Shaping a minibinder for a Sphingomonas response regulator

The target is a response regulator from the bacterium Sphingomonas, possibly just one domain of the full protein. The site of interest combines an aromatic patch on a helix with a neighboring loop that leads into another helix.

Target sequence: MPGVTKPLAGQLIVQIEDDSFLANYVGETVASAGAQIIGPARNADEGARLIQRLRVKPNAILVSATIFGVAETCLARALADLDAPVLLVRKDQRRREPPFPYAAVLTLPFAAHQVVDSLSKLRVVAGSRPACPKAIGGSLTPA

Starting minibinder, 63 residues long: MSEDDRQVRRFREFIRAYLREPGPRYLPDLREFFLAYIRFYARSEGLRERMLRVLEEELRKAA

Backbone model:
């Protein structure tokens, strides 16, 4: 049928991925499906800074499980404040659980269509909530 | 065992884990994923050829 909209058209997706191959492969997949992609942020600190600079709430955030070491708090805090659904990209089912909730998981190996399908099924929790309801002027923790 | 031998073995296991999912979808799309993976990880033409053979063998079994 004419005018079929790409499955992720109009979506804004943030990518936090340390693996250069996966960043390229997944990122191009998402972009080809019609989304705008922001990133990749290559580590947790870059991810947190990227999120903190966002002016709008993204539809989803792709986060690689390998980004997190023990007790990563900076990115986890940024994700919690943003309150956008997280799609976890896991390379191995034996990986430790991340220190933040996620809406869905993709475990390698996965096909490109599984990435698109998972993102298409994610619904940003509907609401008129500000992007950062806990945002308070100034630092939440001392410098 | 050589570094290349280890990489080929890991790639075969990776492919097999991937193809275990019930009802593989669009094998040509999966082939493109694995080809991109080979291009990224194969550091020599010899390793690339070995990994390509492994890929073709595993996809043939799944077809």
């Amino acid at each position: 049928m004419p005018g079929v909209t790409k499955p992720l058209a109009g979506q804004l997706i943030v990518q936090i991925e340390d693996d250069s191959f996966l960043a390229n492969y997944v990122g191009e997949t998402v972009a080809s499906a019609g989304a705008q992609i922001i990133g990749p942020a290559r580590n947790a600190d870059e991810g947190a800074r990227l999120i903190q600079r966002l002016r709008v709430k993204p539809n989803a955030i792709l986060v690689s499980a390998t980004i997190f070491g023990v007790a990563e708090t900076c990115l986890a805090r940024a994700l919690a404040d943003l309150d956008a659904p997280v799609l976890l990209v896991r390379k191995d089912q034996r990986r430790r659980e991340p220190p933040f909730p996620y809406a869905a998981v993709l475990t390698l190996p996965f096909a490109a269509h599984q990435v698109v399908d998972s993102l298409s099924k994610l619904r940003v929790v509907a609401g008129s909530r500000p992007a950062c309801p806990k945002a308070i002027g100034g630092s939440l923790t001392p410098a | 065992m050589s570094e290349d031998d280890r990489q080929v073995r890991r790639f075969r296991e990776f492919i097999r884990a991937y193809l275990r999912e019930p009802g593989p979808r669009y094998l040509p799309d999966l082939r493109e994923f694995f080809l991109a993976y080979i291009r990224f990880y194969a550091r020599s033409e010899g390793l690339r050829e070995r990994m390509l053979r492994v890929l073709e063998e595993e996809l043939r079994k799944a077809a």

At the start, the binder's second helix supplies most of the interface. Its F33, A36, Y37 and F40 gather around target F21, its L30 rests on target A111, and its D29 and Y41 form hydrogen bonds to target H113 and D19, respectively. From the first helix, F14 and Y18 lean on target P109.

All structures and binding changes here are a computational model's predictions, not observations. Each variant is made from the best design so far, called the parent, and compared with it.

The first variant is F33->W + Y37->F + F40->N. All three original residues touch target F21, with F33 also reaching target Y25 and L108, and F40 reaching target S20. The variant ranks lower than the parent and is dropped. The model cannot place it on the target with confidence. Tryptophan may be too bulky, or asparagine too polar, but the replacements cannot be judged separately.

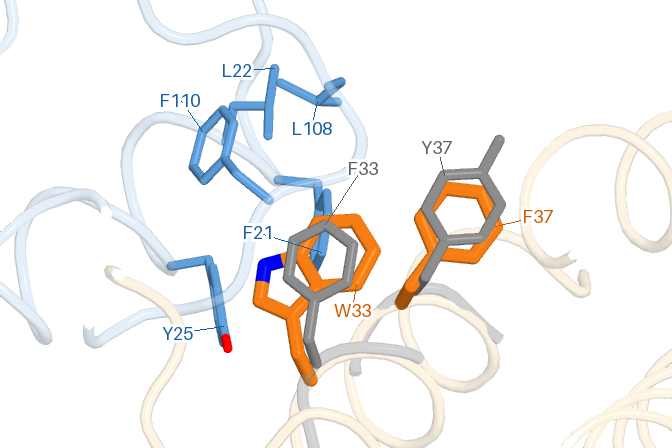
F33->W and Y37->F are overlaid on the parent's pose, with old side chains in gray, new ones in orange and target residues, including F21, Y25 and L108, in blue. The close-ups each come from a single predicted structure, whose polar contacts are dashed; a bond that most other predictions lack is treated as absent in the text.

F33->D puts a short, negatively charged side chain in place of the ring lying against target F21, Y25 and L108. This is expected to reduce affinity, and no reliable binding arrangement emerges. Aspartate probably covers little of this oily surface, and burying its charge would mean giving up favorable contact with water.

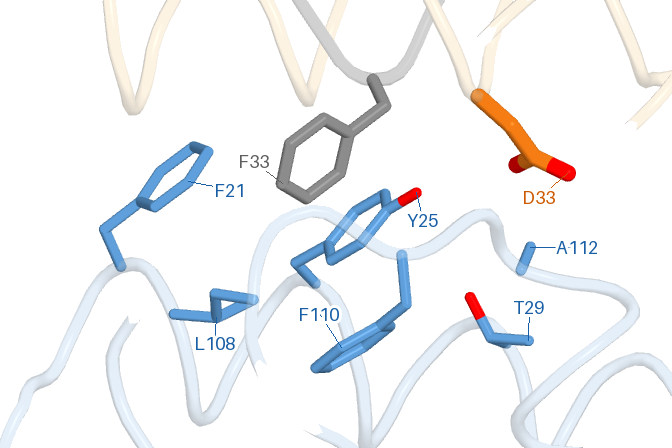
F33->D is shown with target F21, Y25, L108 and F110.

F14->K + Y37->M + F40->L involves both contacting helices. Binder F14 lies against target P109, Y37 against target F21, and F40 against target S20 and F21. The combination ranks lower, and its position on the target is uncertain. Losing aromatic rings may loosen the packing, though the new lysine charge could also be responsible.

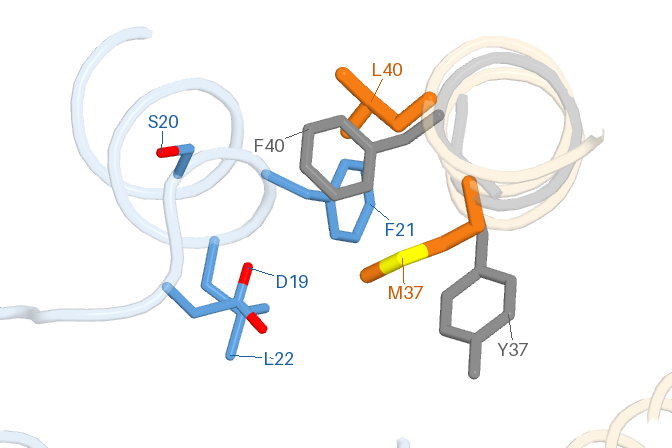
F40->L and Y37->M are overlaid on the parent's pose near target D19, S20, F21 and L22.

F40->V changes only the binder ring covering target S20 and F21. Predicted affinity falls, so the starting design remains the parent. The model offers no trustworthy complex. Valine is still hydrophobic, which suggests that this position also needs reach or a broad face, although valine's poorer fit in helices may contribute.

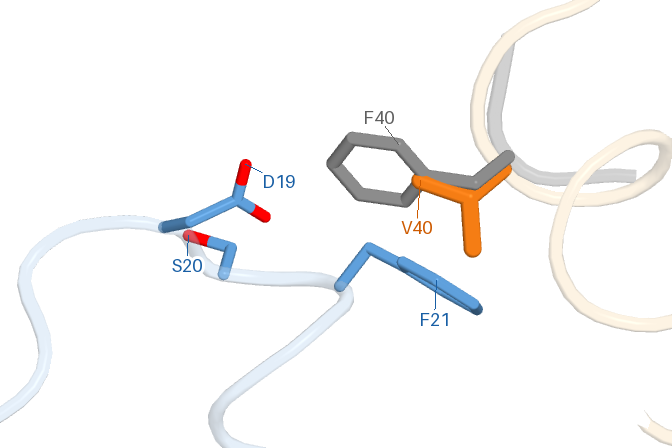
F40->V is overlaid on the parent's pose beside target D19, S20 and F21.

D29->E lengthens by one carbon the second-helix acid that hydrogen-bonds to target H113. The variant ranks higher and becomes the parent. E29 keeps that bond and also lies against target A111 and H113. The binder shifts on the target as well, bringing its F33 into contact with target L22. The extra length probably lets the acid hold its partner while the helix settles more snugly.

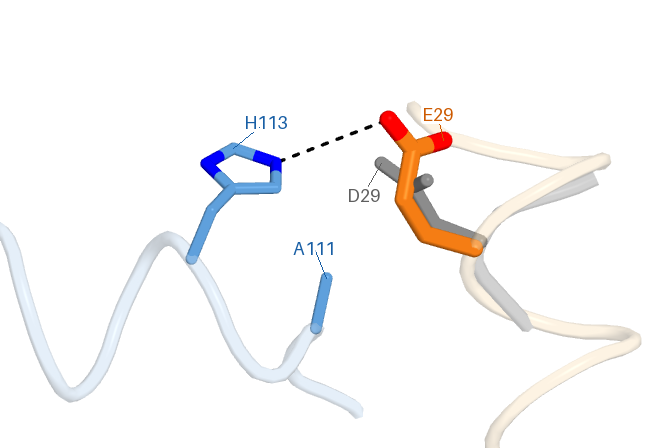
D29->E is shown with target A111 and H113, with the old binder overlaid on the new pose.

E29->D + F33->K + A36->E reverses that replacement beside target A111 and H113 and adds charges further along the helix. In the parent, F33 touches target F21, L22, Y25, L108 and P109, and A36 meets target F21 and Y25. This variant ranks far lower, with no dependable placement. Charges facing the hydrophobic patch are a plausible cause, compounded by the return to aspartate.

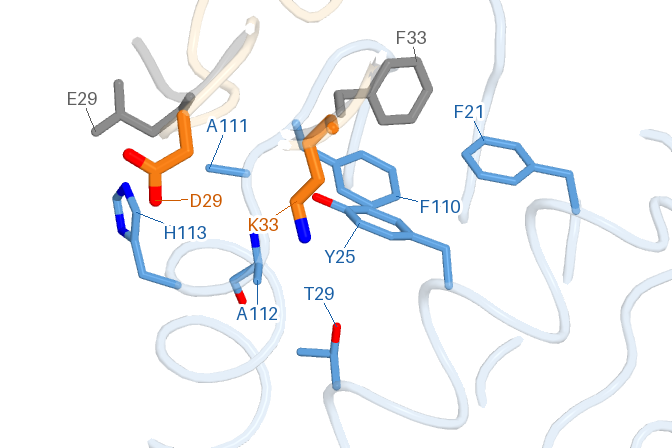
F33->K and E29->D are overlaid on the parent's pose near target F21, Y25, A111 and H113.

A36->E on its own swaps the methyl group facing target F21 and Y25 for a long acid. It is expected to reduce affinity sharply, and the model finds no convincing fit. Even with binder F33 intact, the space beside those target rings seems unable to take glutamate's size, its charge or both.

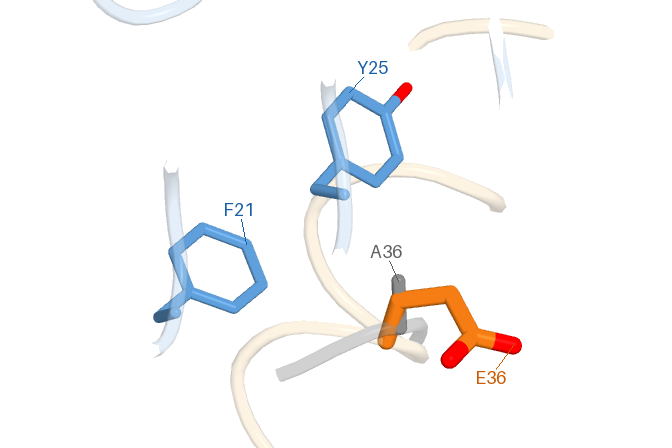
A36->E is shown beside target F21 and Y25.

A36->G removes that same methyl group from its place against target F21 and Y25. The variant ranks far below the parent, and its binding geometry is unresolved. Crowding cannot explain this result. Alanine probably provides useful packing, and it also favors a helix much more than flexible glycine does.

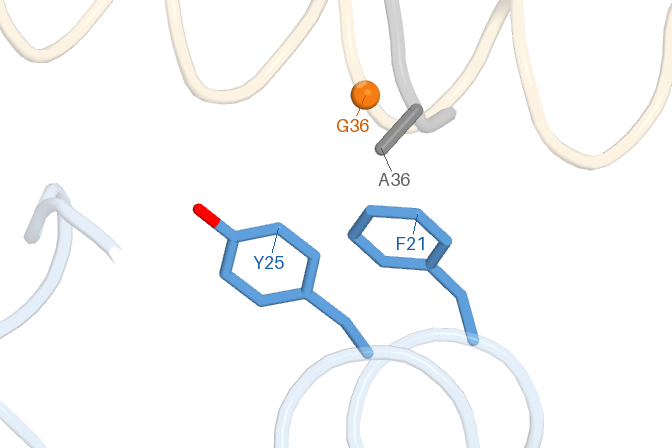
A36->G is shown next to target F21 and Y25.

A36->D offers target F21 and Y25 a shorter acid in place of the alanine. A large loss of affinity is predicted, again without a credible complex, and the parent keeps A36. Taken together, these replacements suggest a need for a small, nonpolar side chain that supports the helix.

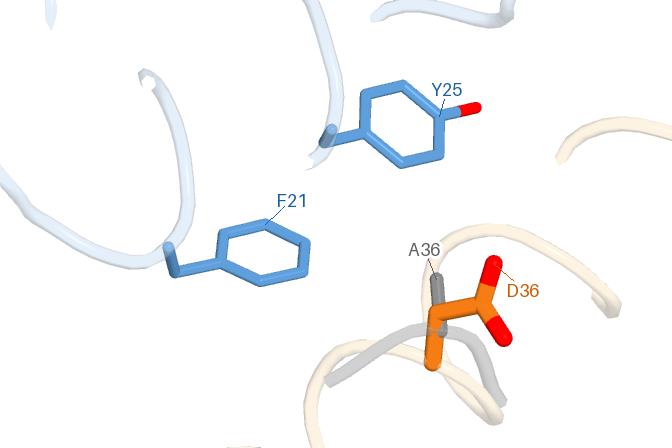
A36->D appears with target F21 and Y25.

Y18->L + E21->Q + R39->N spans the binder's first helix, connecting loop and second helix. Y18 rests on target L108 and P109, while E21 and R39 have no lasting contact with the target. The set is expected to enhance affinity, and all of it is carried forward. L18 keeps the tyrosine's partners, and N39 stays uninvolved. Q21 now touches target D92 and hydrogen-bonds to the backbone of target K91 and L108. An amide can donate hydrogen bonds that a charged glutamate cannot, and it avoids repelling D92, so Q21 may help, although its effect is not isolated.

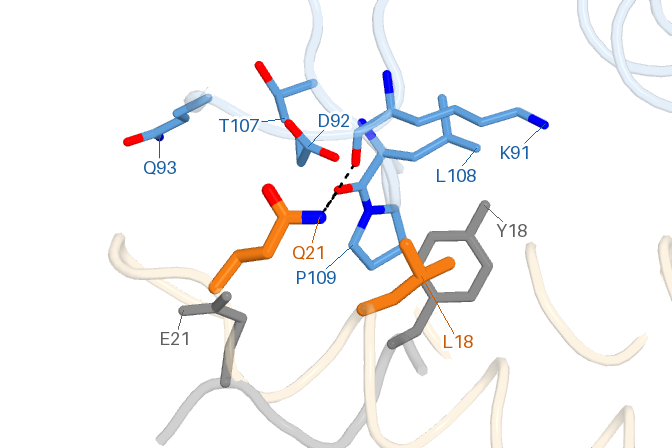
Y18->L and E21->Q are shown with target K91, D92, L108 and P109.

In F33->L + A36->R + Y37->R, each original residue touches target F21. F33 and A36 also meet target Y25, and F33 extends to target L108 and P109. The variant ranks much lower and cannot be positioned reliably. Arginine at 36 fits the earlier trouble with replacing alanine, but the loss of the rings at 33 and 37 could matter too.

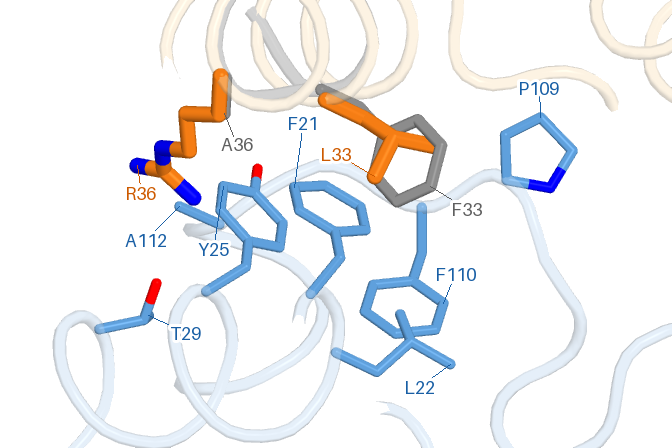
F33->L and A36->R are overlaid on the parent's pose near target F21, L22, Y25 and P109.

L30->A trims a second-helix residue that now rests on target P109. It ranks higher, giving a new parent. A30 still touches P109, so the contacts do not explain the gain. Perhaps the smaller side chain lets the target's loop sit more comfortably against the helix.

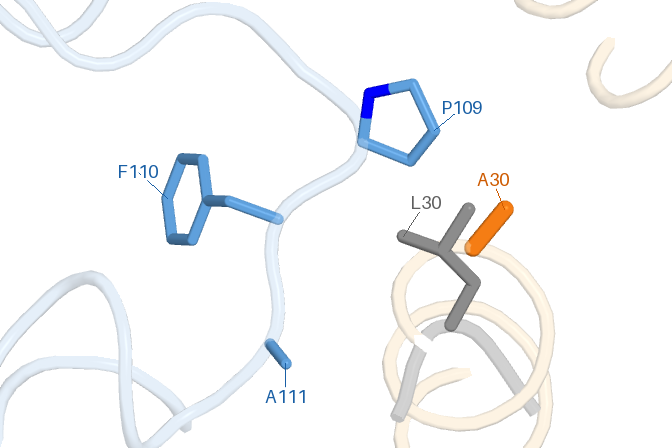
L30->A is shown with target P109, F110 and A111.

Y41->K replaces a second-helix tyrosine that began with a hydrogen bond to target D19 but lies against target F21 in the parent. The replacement is expected to enhance affinity and is kept. K41 makes no persistent contact with the target, leaving the reason unclear, but this ring appears dispensable.

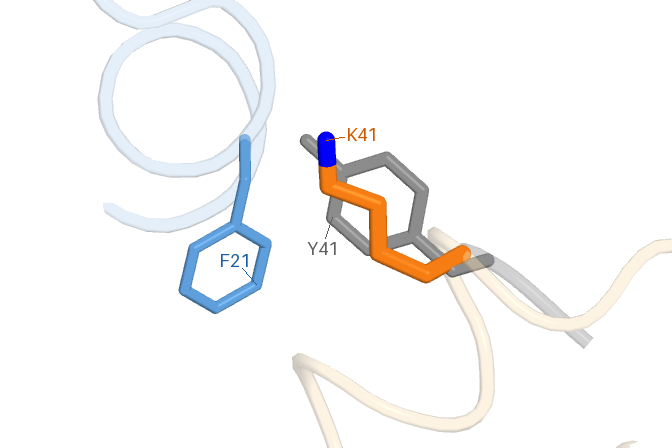
Y41->K is shown near target F21.

R25->S shortens a binder loop residue that has no stable partner on the target. The ranking is essentially unchanged, so the parent keeps arginine. Serine finds no partner either, which probably explains why the swap matters so little here.

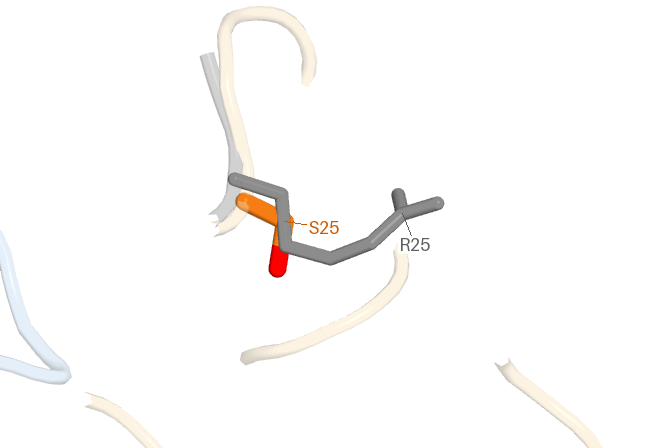
R25->S is shown, with no target residue close enough to draw.

A17->D adds a charge to the binder's first helix, at an alanine that does not engage the target. Predicted affinity stays about the same, and the replacement is not kept. D17 also stays clear of the target, suggesting that an acid is easier to accommodate away from the interface.

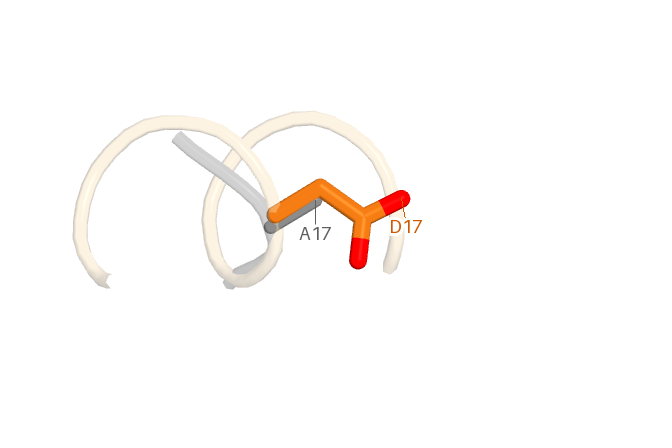
A17->D is shown, with the target too distant to appear.

G23->N + R25->S + Y26->S reworks the binder's loop. G23 and R25 have no consistent target contacts, and Y26 only grazes target Q114. This variant ranks higher and becomes the parent. N23 hydrogen-bonds to the backbone of target T107 and L108, S25 bonds to the backbone of target P109 and to target Q114, and S26 has no regular partner. Since R25->S alone made no clear difference, its new bonds seem to depend on the neighboring replacements, which may reshape the loop so that short polar side chains can reach the target.

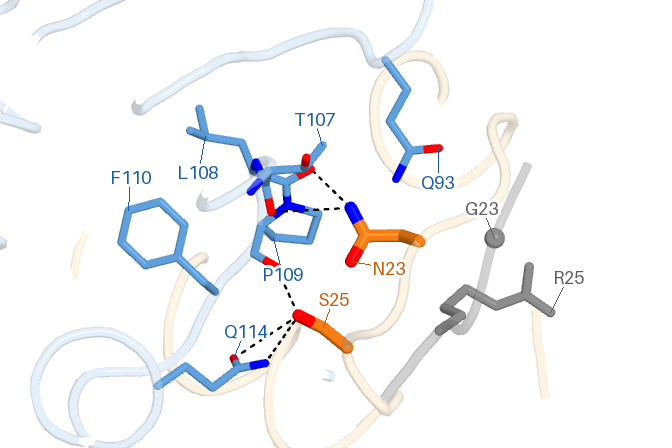
G23->N and R25->S are shown with target T107, L108, P109 and Q114.

P24->D + R43->K + S44->T alters binder loop residues that lack sustained contact with the target. It ranks about level with the parent and is set aside. D24 just brushes target Q114, while K43 and T44 remain uninvolved. Binder N23 gains contact with target P109 but loses its bond to the backbone of target L108, changes that may offset each other.

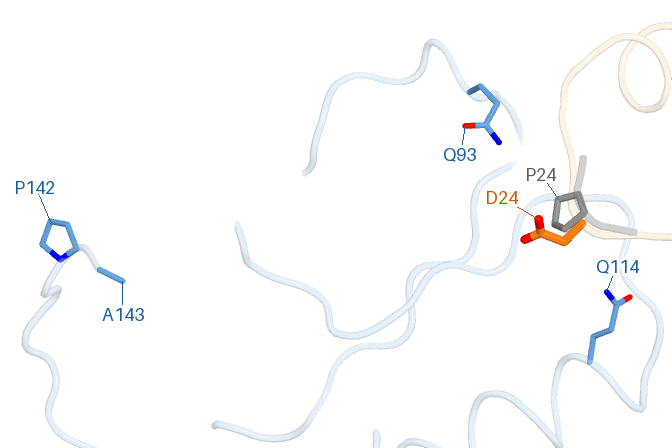
P24->D is shown with target Q93, Q114, P142 and A143.

E32->Q neutralizes a second-helix glutamate that rests on target A111 and hydrogen-bonds to the backbone of target A112. It is expected to reduce affinity greatly, and the model no longer settles on a bound arrangement. A112 lies at the start of a target helix, where exposed backbone NH groups favor a negative partner. Glutamine has nearly the same shape, so the lost charge is the likely cause.

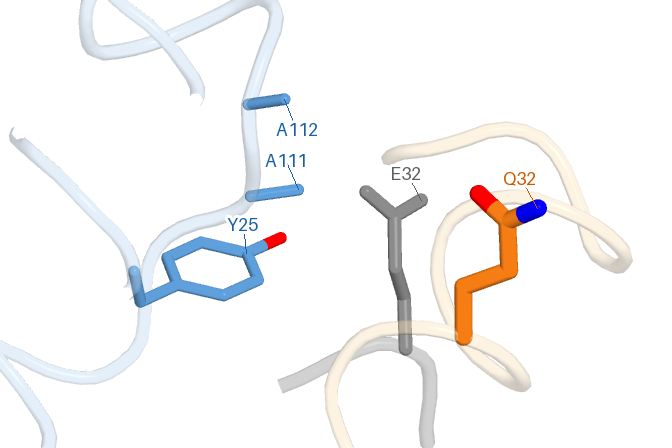
E32->Q is shown with target Y25, A111 and A112.

The best design overall carries Y18->L + E21->Q + G23->N + R25->S + Y26->S + D29->E + L30->A + R39->N + Y41->K. It ranks far higher than the starting design, and its interface is predicted with confidence.

Final sequence: MSEDDRQVRRFREFIRALLRQPNPSSLPEAREFFLAYINFKARSEGLRERMLRVLEEELRKAA

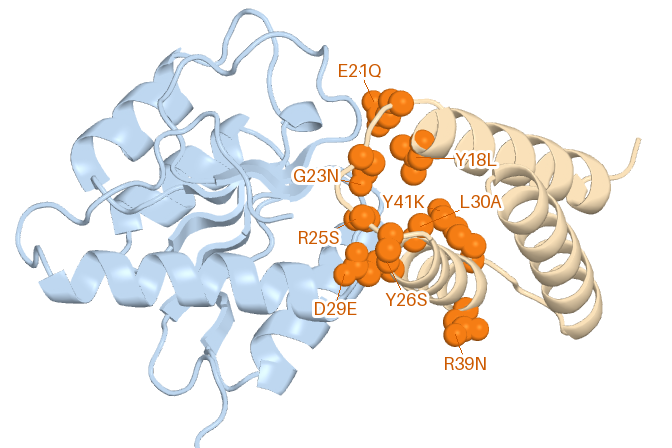
The whole final complex shows the target in pale blue and the binder in pale orange, with side chains that differ from the start as orange spheres.

For this target, the predictions favor a helix with a closely fitted hydrophobic face. Binder F33 is its center, spanning target F21, L22, Y25 and L108 through F110. Beside it, position 36 favors alanine against target F21 and Y25, and position 40 favors phenylalanine over valine against target S20, F21 and N24. Binder Y37 also covers target F21, though it is never changed alone. Binder L18, A30 and F34 surround target P109, with alanine preferred to leucine at 30.

Around that face, the predictions favor well-placed polar groups: glutamate at binder position 29 for target H113, and glutamate at 32 for the backbone of target A112. In the binder's loop, neutral Q21, N23 and S25 bond to the target's backbone at K91 and T107 through P109, although their support comes only from combined replacements. The changes to avoid are putting charge against the aromatic patch, giving up the rings at 33 or 40, making 36 glycine or an acid, shortening E29 and neutralizing E32.